The target is an HTH LytTR-type domain-containing protein from the Bacteroidota/Chlorobiota group.

Target sequence: MNEPTRLSLHDKVLFEDGSHCCLVALREVRYFETFGNYSKTFFPEGSLLIHRSLNYLESRLPSDHFFRANRQFIVNFSHIQNVHLLKDSTYSIVMSCGKQINISRRRSAAFRELLCL

Starting minibinder sequence: SDELIKELIKILEKQGITLIVLYEFKSGAVEVLAEDKNGDVYPFRLRKPFTPEEIEQAIKLAKEALKEAKQ

A model of the two together, with the target as the first chain:
């Protein structure tokens, strides 16, 4: 039953160099973006590059908090600031950090489901 | 900033070293955990902006530190 998806312990152990180790809690992550064979994780204190694909991350992240927006992004639903419905019935979102991300057509129906109460 | 990180990855790959995780702080500090082909894991640090020479030196120092720890 263990979910071995947390990054925080590696960040703490990896950086014992006199500067404070940053423990990255998933609730602080705004989004993930593809970066070649890596994924780049964005949060207020900086960013974290990990050698894992978005497909891998999608399988490990809590699905009630993170949404695969398209091939290039996974977003934290709690940090979406604005949602715009586009002419083609897809969505454009703005994250709390100002990043604009498009929800792909294939993902738009699922995204709409999350917006409804 | 993405360009510096791409160059870092290229230099690592050229030496048969795989980047496992890289933490980029707002301060410009960059902390790396990497693994070589022997399975050895190396932490090292850089500060932006960094040069290819600084990357090479950081890797060299990290390998030397691991060697000393193993005796």
């Amino acid at each position: 039953m263990n979910e071995p998806t947390r990054l925080s312990l590696h960040d703490k152990v990896l950086f014992e160099d006199g500067s404070h180790c940053c423990l990255v809690a998933l609730r602080e992550v705004r989004y993930f973006e593809t970066f070649g064979n890596y994924s780049k994780t964005f949060f207020p204190e900086g960013s974290l590059l990990i050698h894992r694909s978005l497909n891998y991350l999608e399988s490990r992240l809590p699905s009630d908090h993170f949404f695969r927006a398209n091939r290039q992004f996974i977003v934290n639903f709690s940090h979406i600031q604005n949602v715009h419905l586009l002419k083609d019935s897809t969505y454009s979102i703005v994250m709390s950090c100002g990043k604009q991300i498009n929800i792909s057509r294939r993902r738009s129906a699922a995204f709409r489901e999350l917006l409804c109460l | 900033s993405d360009e510096l990180i791409k160059e870092l990855i290229k230099i690592l790959e050229k030496q048969g070293i795989t980047l496992i995780v890289l933490y980029e702080f707002k301060s410009g500090a960059v902390e790396v955990l990497a693994e070589d082909k022997n399975g050895d894991v190396y932490p090292f640090r850089l500060r932006k902006p960094f040069t290819p020479e600084e990357i090479e030196q950081a890797i060299k120092l990290a390998k030397e530190a691991l060697k000393e720890a193993k005796q």

All structures and binding outcomes here come from computation, and none has been measured.

The first step mutates the binder's aspartate 2 to arginine, isoleucine 9 to leucine, glutamate 13 to arginine and glutamate 24 to glutamine. The combination is predicted to be strongly deleterious, and the starting design remains the current lead. In that design, Asp2 on the first helix and Glu24 on the first strand both form salt bridges with target Lys40. The variant cannot be placed reliably, but removing both negative charges and putting arginine near that lysine plausibly hurts.

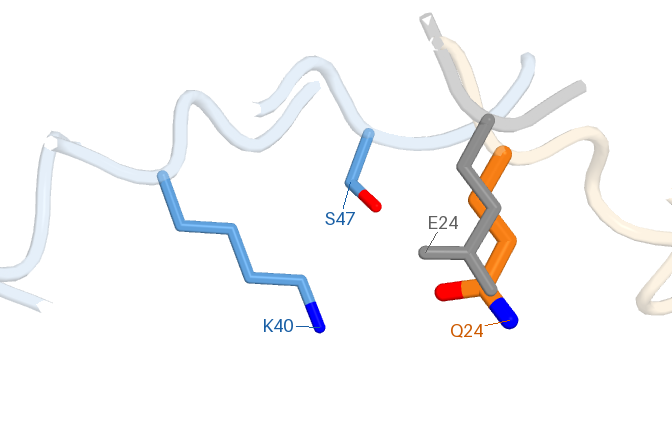
Glutamate 24 to glutamine beside target Lys40 and Ser47, with the old side chain gray, the new one orange and target residues blue. In every panel, a dashed line is a polar contact in that particular model; the text counts only contacts that most of the models share.

The next step changes glutamate 24 to asparagine and arginine 45 to asparagine, and is also predicted to be strongly deleterious. No dependable complex emerges. Binder Arg45 has no steady target contact in the lead, so suspicion falls on Glu24, whose shorter, neutral replacement cannot form a salt bridge with target Lys40.

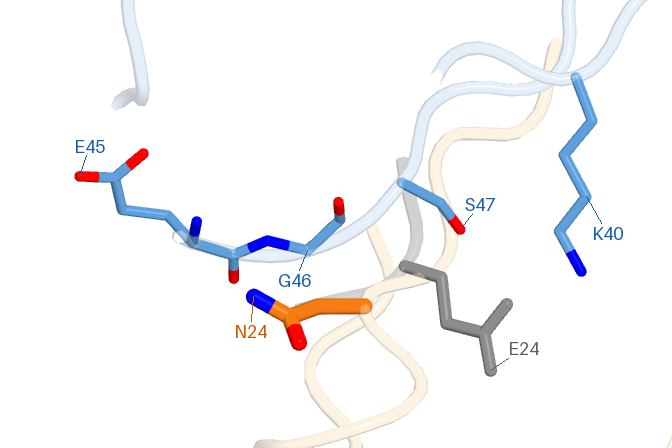
Glutamate 24 to asparagine, overlaid on the lead's pose, with target Lys40, Glu45 and Ser47.

Mutating leucine 19 to isoleucine and leucine 22 to tyrosine carries a large predicted penalty. Both leucines lie on the first strand, against target Leu49. Tyr22 preserves that contact, whereas Ile19 loses it, staying against target Tyr38 and adding a backbone hydrogen bond there. Binder Ile20 loses its backbone bond to target His51, and Glu24 its side-chain bonds, suggesting that the altered shapes unsettle the whole strand.

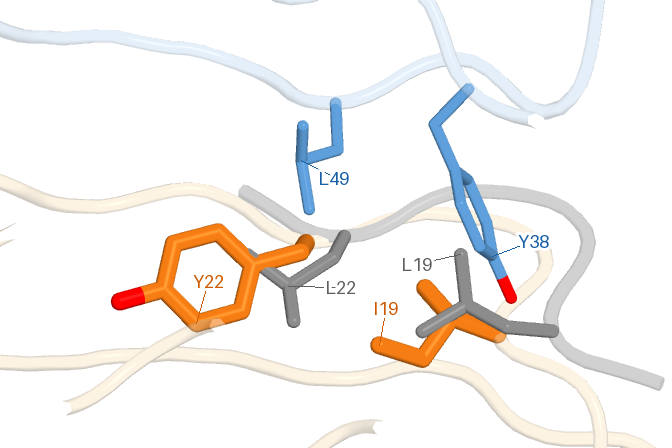
Leucine 19 to isoleucine and leucine 22 to tyrosine, with target Tyr38 and Leu49.

Valine 21 to alanine, paired with tyrosine 23 to phenylalanine, is predicted to be neutral, so the lead stands. Phe23 rests on target Cys22, Phe43 and Leu48 just as tyrosine does, implying that the hydroxyl is dispensable. Ala21 gives up valine's packing against target Leu14 and Leu48 at no evident net cost.

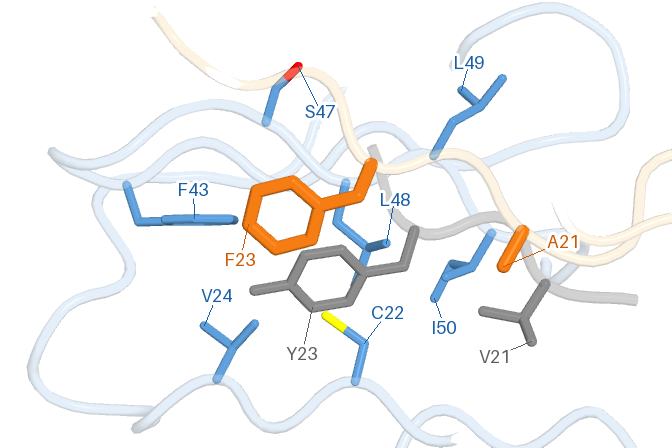
Valine 21 to alanine and tyrosine 23 to phenylalanine, with target Cys22, Phe43, Leu48 and Leu49.

The following step takes valine 21 to glycine and leucine 33 to valine. It is predicted to be beneficial, and this design becomes the current lead. Gly21 only grazes target Phe15 and Leu49, but Val33, on the second strand, meets target Phe15 and Asp17 where leucine had no steady contact. Binder Val41 also reaches that aspartate. Smaller side chains may let the sheet settle closer, although neither mutation can be credited alone.

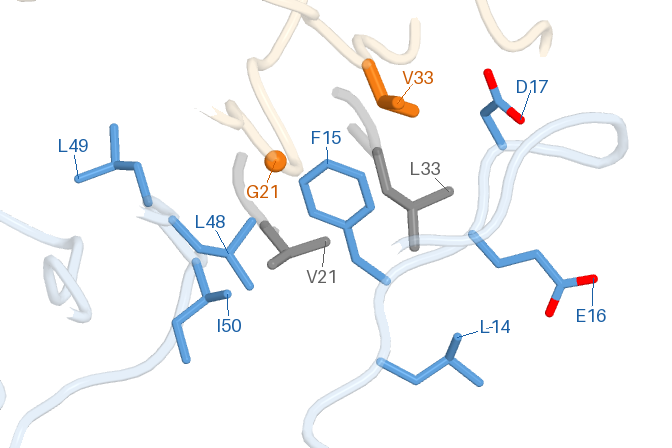
Valine 21 to glycine and leucine 33 to valine, with target Leu14, Phe15, Asp17 and Leu48.

Leucine 4 to glutamate, tyrosine 23 to methionine, valine 33 to leucine and lysine 48 to tyrosine are together predicted to be neutral, and none is kept. Met23 covers the same target residues as tyrosine, so an aromatic ring seems optional. Leu33 now reaches target Phe15, Glu16 and Asp17, hinting that the earlier gain owes more to Gly21. Binder positions 4 and 48 stay clear of the interface.

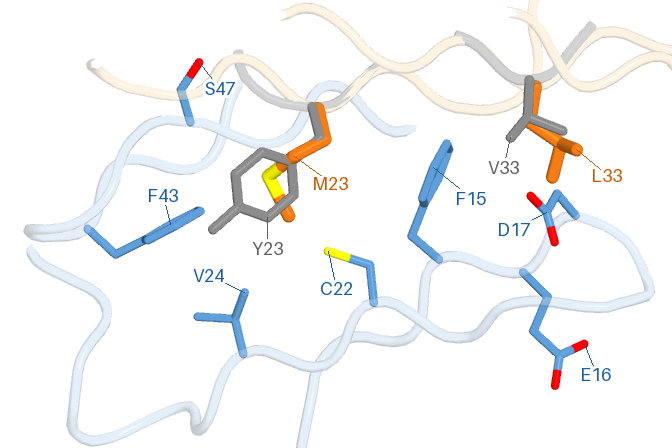
Tyrosine 23 to methionine and valine 33 to leucine, with target Phe15, Asp17, Cys22 and Phe43.

With leucine 22 to arginine and proline 43 to alanine, the predicted effect is strongly deleterious. The variant has no trustworthy placement. In the lead, Leu22 pairs its backbone with target Leu49 and packs against it, a greasy setting that probably disfavors a charge. Losing binder Pro43, which brushes target Asp17 and His20, may also contribute.

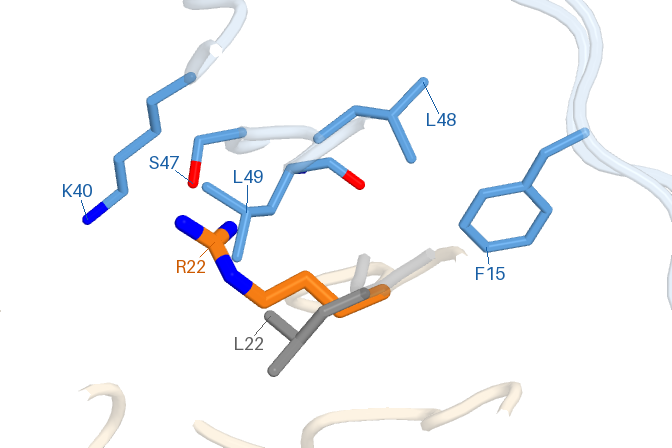
Leucine 22 to arginine, overlaid on the lead's pose, with target Lys40, Leu48 and Leu49.

Changing aspartate 2 to asparagine and glutamate 31 to serine is predicted to be beneficial, and both pass into the current lead. Asn2 stays against target Phe35 and trades the salt bridge with Lys40 for a hydrogen bond. On the second strand, Ser31 contacts target Phe15 and hydrogen-bonds to Asp17, where glutamate had no steady partner. Binder Arg45 gains a salt bridge to the same aspartate, and Phe25 meets target Cys22. Removing a negative charge may allow this acidic loop to approach.

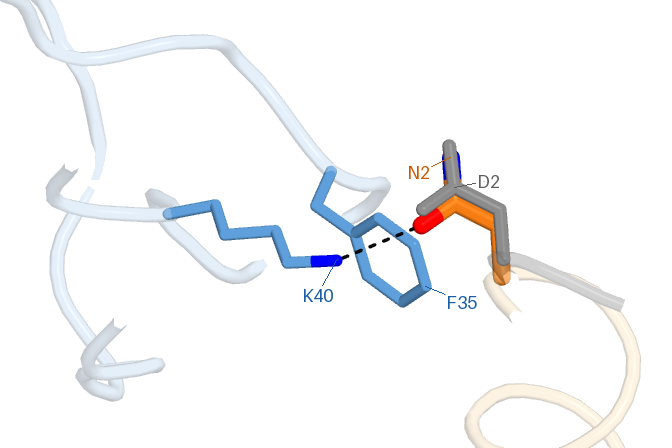
Aspartate 2 to asparagine, with target Phe35 and Lys40.

The next mutations are isoleucine 20 to glutamate, tyrosine 23 to leucine, phenylalanine 25 to arginine and phenylalanine 50 to tyrosine. The set is predicted to be beneficial and becomes the current lead. Glu20 engages target His51 through backbone and side-chain hydrogen bonds, where isoleucine made only glancing contact. Leu23 retains target Phe15, Cys22 and Leu48 but loses Phe43. Arg25 merely skims the surface, and Tyr50 has no steady contact. The His51 bonds are a plausible source of the gain, which comes even though binder Glu24 loses its side-chain bonds to target Lys40 and Ser47.

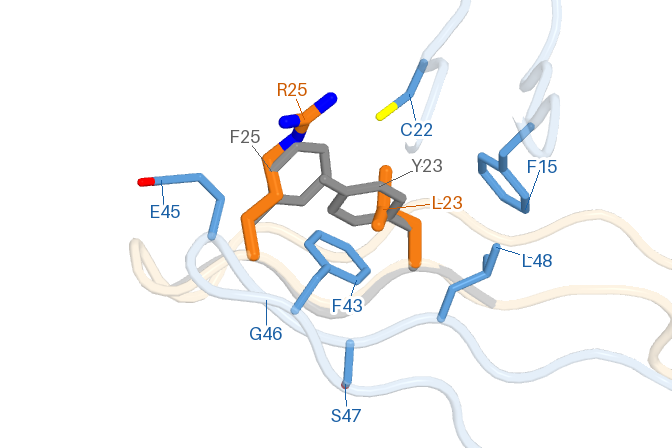
Tyrosine 23 to leucine and phenylalanine 25 to arginine, with target Phe15, Cys22, Phe43 and Leu48.

Isoleucine 5 to leucine, glutamate 20 to glutamine, lysine 26 to arginine and valine 32 to tyrosine together prove strongly deleterious in the prediction. Gln20 loses the hydrogen bonds to target His51, and Arg26, in the loop after the first strand, loses lysine's bond to the backbone of target Pro44. Leu5 adds contact with target Leu49, while Tyr32 remains peripheral. The missing polar bonds are the likeliest explanation.

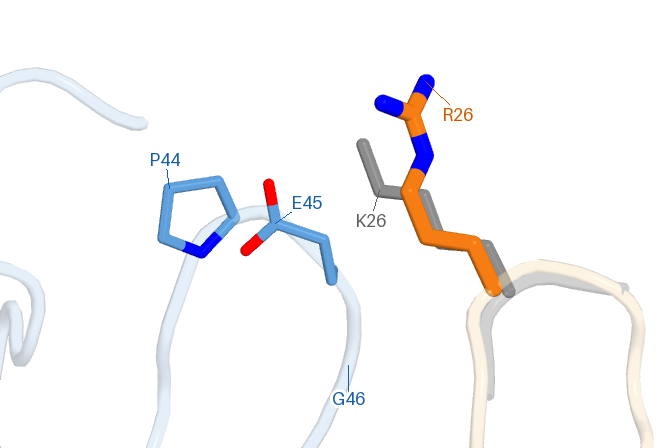
Lysine 26 to arginine, with target Pro44, Glu45 and Gly46.

A step combining valine 32 to alanine with lysine 67 to alanine is predicted to be neutral and is not retained. Either residue at position 32 only brushes the target near Phe15, and position 67, on the second helix, makes no steady contact.

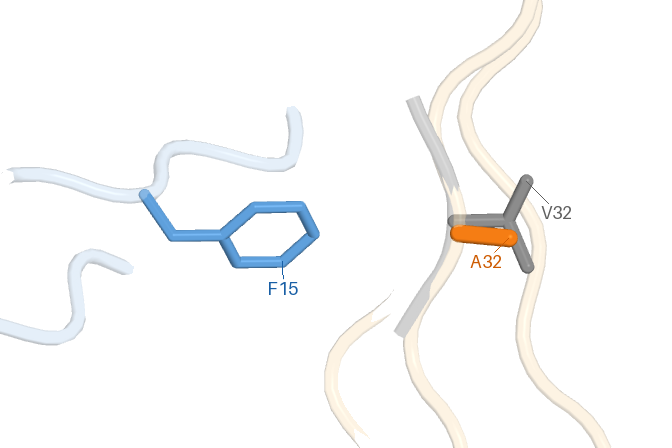
Valine 32 to alanine, with target Phe15.

Mutating isoleucine 9 to proline and lysine 26 to serine is predicted to be strongly deleterious. Pro9 still touches target Tyr38, but proline tends to distort helices, which may explain why binder Asn2 loses target Phe35 and Lys40. Ser26 keeps the backbone bond to target Glu45 but loses both the packing against it and the bond to Pro44.

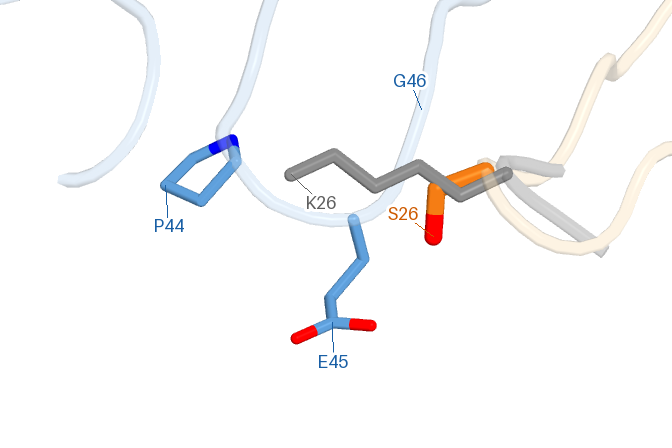
Lysine 26 to serine, with target Pro44, Glu45 and Gly46.

For isoleucine 9 to histidine, leucine 22 to aspartate, leucine 23 to arginine and arginine 25 to serine, the prediction is strongly deleterious, with no credible binding arrangement. Three hydrophobic residues become polar or charged at once. The lead's contacts from Ile9 to target Tyr38, and from Leu23 to target Phe15, Cys22 and Leu48, would probably suffer.

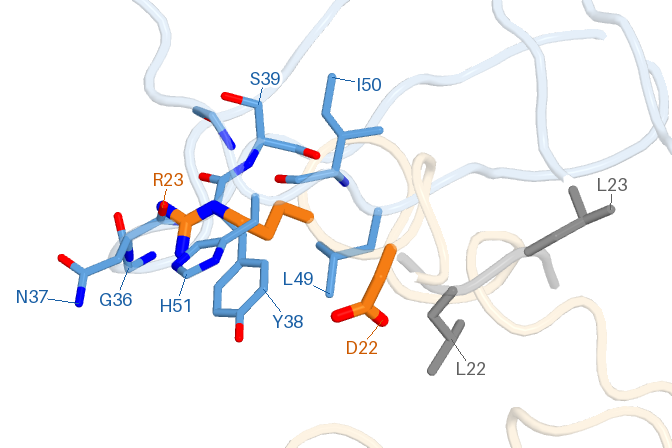
Leucine 22 to aspartate and leucine 23 to arginine, overlaid on the lead's pose, with target Tyr38, Leu49 and His51.

Asparagine 2 to phenylalanine with leucine 19 to lysine is likewise predicted to be strongly deleterious. The pose is uncertain, so any explanation rests on the lead. Phenylalanine cannot reproduce the side-chain hydrogen bond to target Lys40, and lysine brings a charge to where Leu19 lies against target Tyr38.

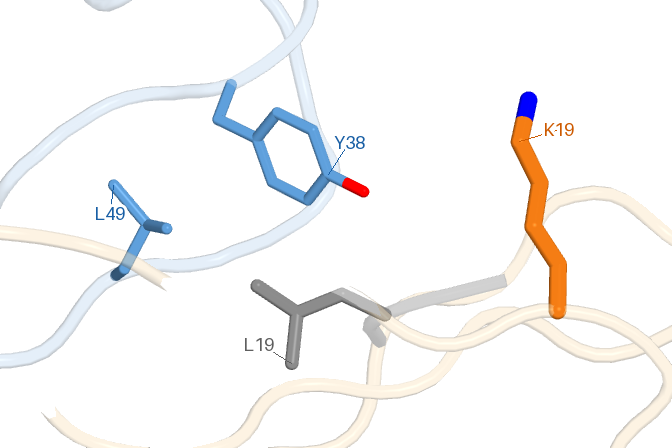
Leucine 19 to lysine, overlaid on the lead's pose, with target Tyr38 and Leu49.

The next step mutates glycine 21 to leucine, leucine 22 to tryptophan, glutamate 24 to histidine and arginine 25 to leucine. A strongly deleterious effect is predicted, and the binder finds no well-defined position. In the lead, residues 22 and 24 make backbone bonds with target Leu49 and Ser47. Extra bulk at binder positions 21 and 22 may hold the paired strands apart.

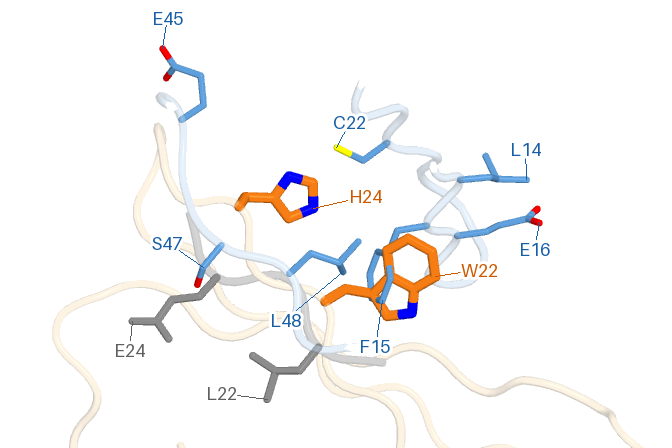
Leucine 22 to tryptophan and glutamate 24 to histidine, overlaid on the lead's pose, with target Phe15, Ser47 and Leu48.

Asparagine 2 to glycine, leucine 23 to phenylalanine, lysine 26 to glutamate and valine 33 to threonine are jointly predicted to be deleterious, though less severely. Gly2 loses the bond to target Lys40 and most contact with Phe35. Glu26 loses the bond to target Pro44 and sets a like charge beside Glu45. Phe23 exchanges target Leu48 for Phe43 and Ser47, while Thr33 exchanges packing on target Asp17 for a bond to the Glu16 backbone. The losses apparently outweigh the gains.

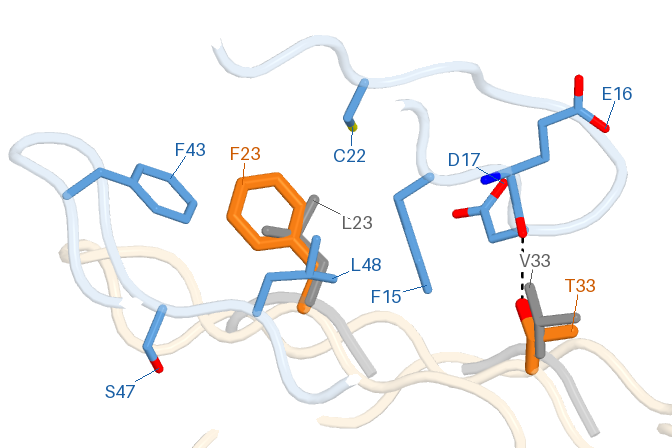
Leucine 23 to phenylalanine and valine 33 to threonine, with target Phe15, Glu16, Cys22 and Phe43.

Changing leucine 19 to valine, leucine 23 to serine, arginine 25 to lysine and valine 33 to methionine is predicted to be strongly deleterious. Val19 keeps its contacts and Lys25 stays marginal, but Ser23 appears too small to cover target Phe15, Cys22 and Leu48. Met33 and binder Pro43 both lose target Asp17, and Glu20 loses a bond to target His51. Binder Glu24 regains its bonds to target Lys40 and Ser47, evidently without compensating.

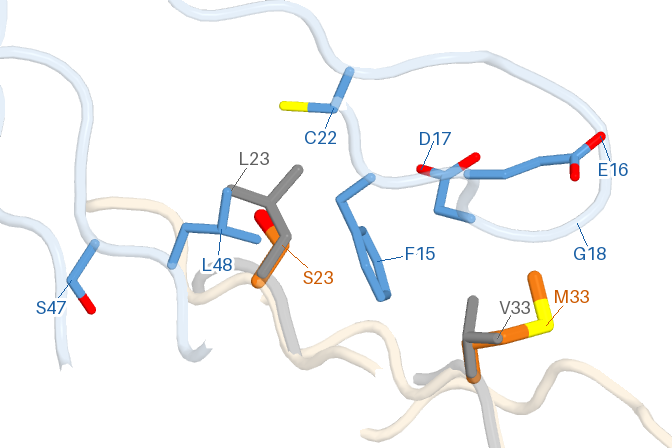
Leucine 23 to serine and valine 33 to methionine, with target Phe15, Asp17, Cys22 and Leu48.

Isoleucine 9 to valine with leucine 22 to arginine is predicted to be strongly deleterious, leaving no reliable complex. Valine shortens the side chain that meets target Tyr38. Arg22 has now accompanied this outcome with two different partner mutations, which implicates it without isolating it.

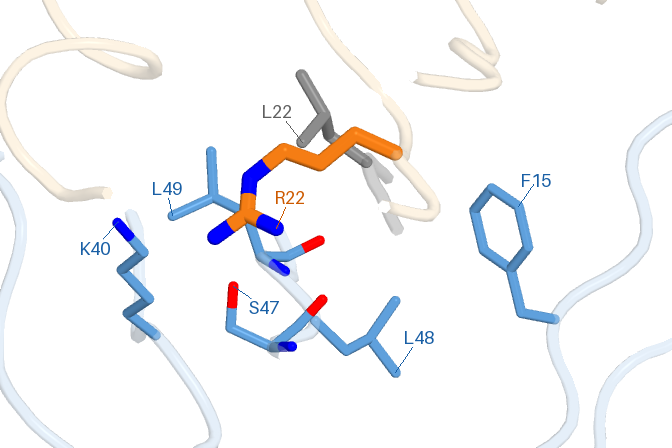
Leucine 22 to arginine, overlaid on the lead's pose, with target Phe15, Lys40 and Leu49.

The best design overall is the current lead, which carries Asn2, Glu20, Gly21, Leu23, Arg25, Ser31, Val33 and Tyr50. It has a confidently modelled interface and is predicted to bind far better than the starting design.

Final sequence: SNELIKELIKILEKQGITLEGLLERKSGAVSVVAEDKNGDVYPFRLRKPYTPEEIEQAIKLAKEALKEAKQ

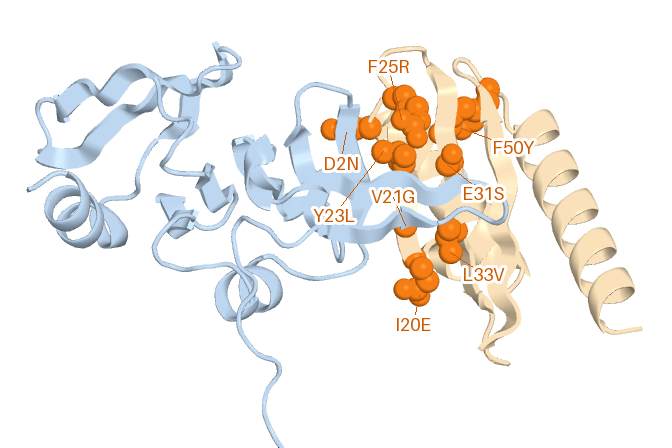
The final complex, with the target pale blue, the binder pale orange and side chains that differ from the start as orange spheres.

The predictions favor a binder whose first strand and following loop run along the target's strand edge, with backbone bonds from positions 20, 22, 24 and 26 to target His51, Leu49, Ser47 and Glu45. Around this pairing, they favor glycine at 21, leucine at 19 and 22, and a sizeable hydrophobic residue at 23, facing target Phe15, Cys22 and Leu48. On the helix, Ile5 and Lys6 cover target Phe35, and Ile9 covers Tyr38.

The preferred polar residues are Asn2 for target Lys40, Glu20 for His51 and Lys26 for the Pro44 backbone. Target Asp17 is served by a small hydrogen-bond donor at binder position 31, arginine at 45 and packing from Val33 and Pro43.

The predictions argue against charges at binder positions 19, 22 and 23, extra bulk at 21 and 22, a tiny residue at 23, acids at 26 and 31, and proline within the first helix. Even conservative replacements of Ile9, Leu19 and Glu24 appear only in poorly performing variants, so these residues are best retained. Because every step combines mutations, each single-position preference remains an inference.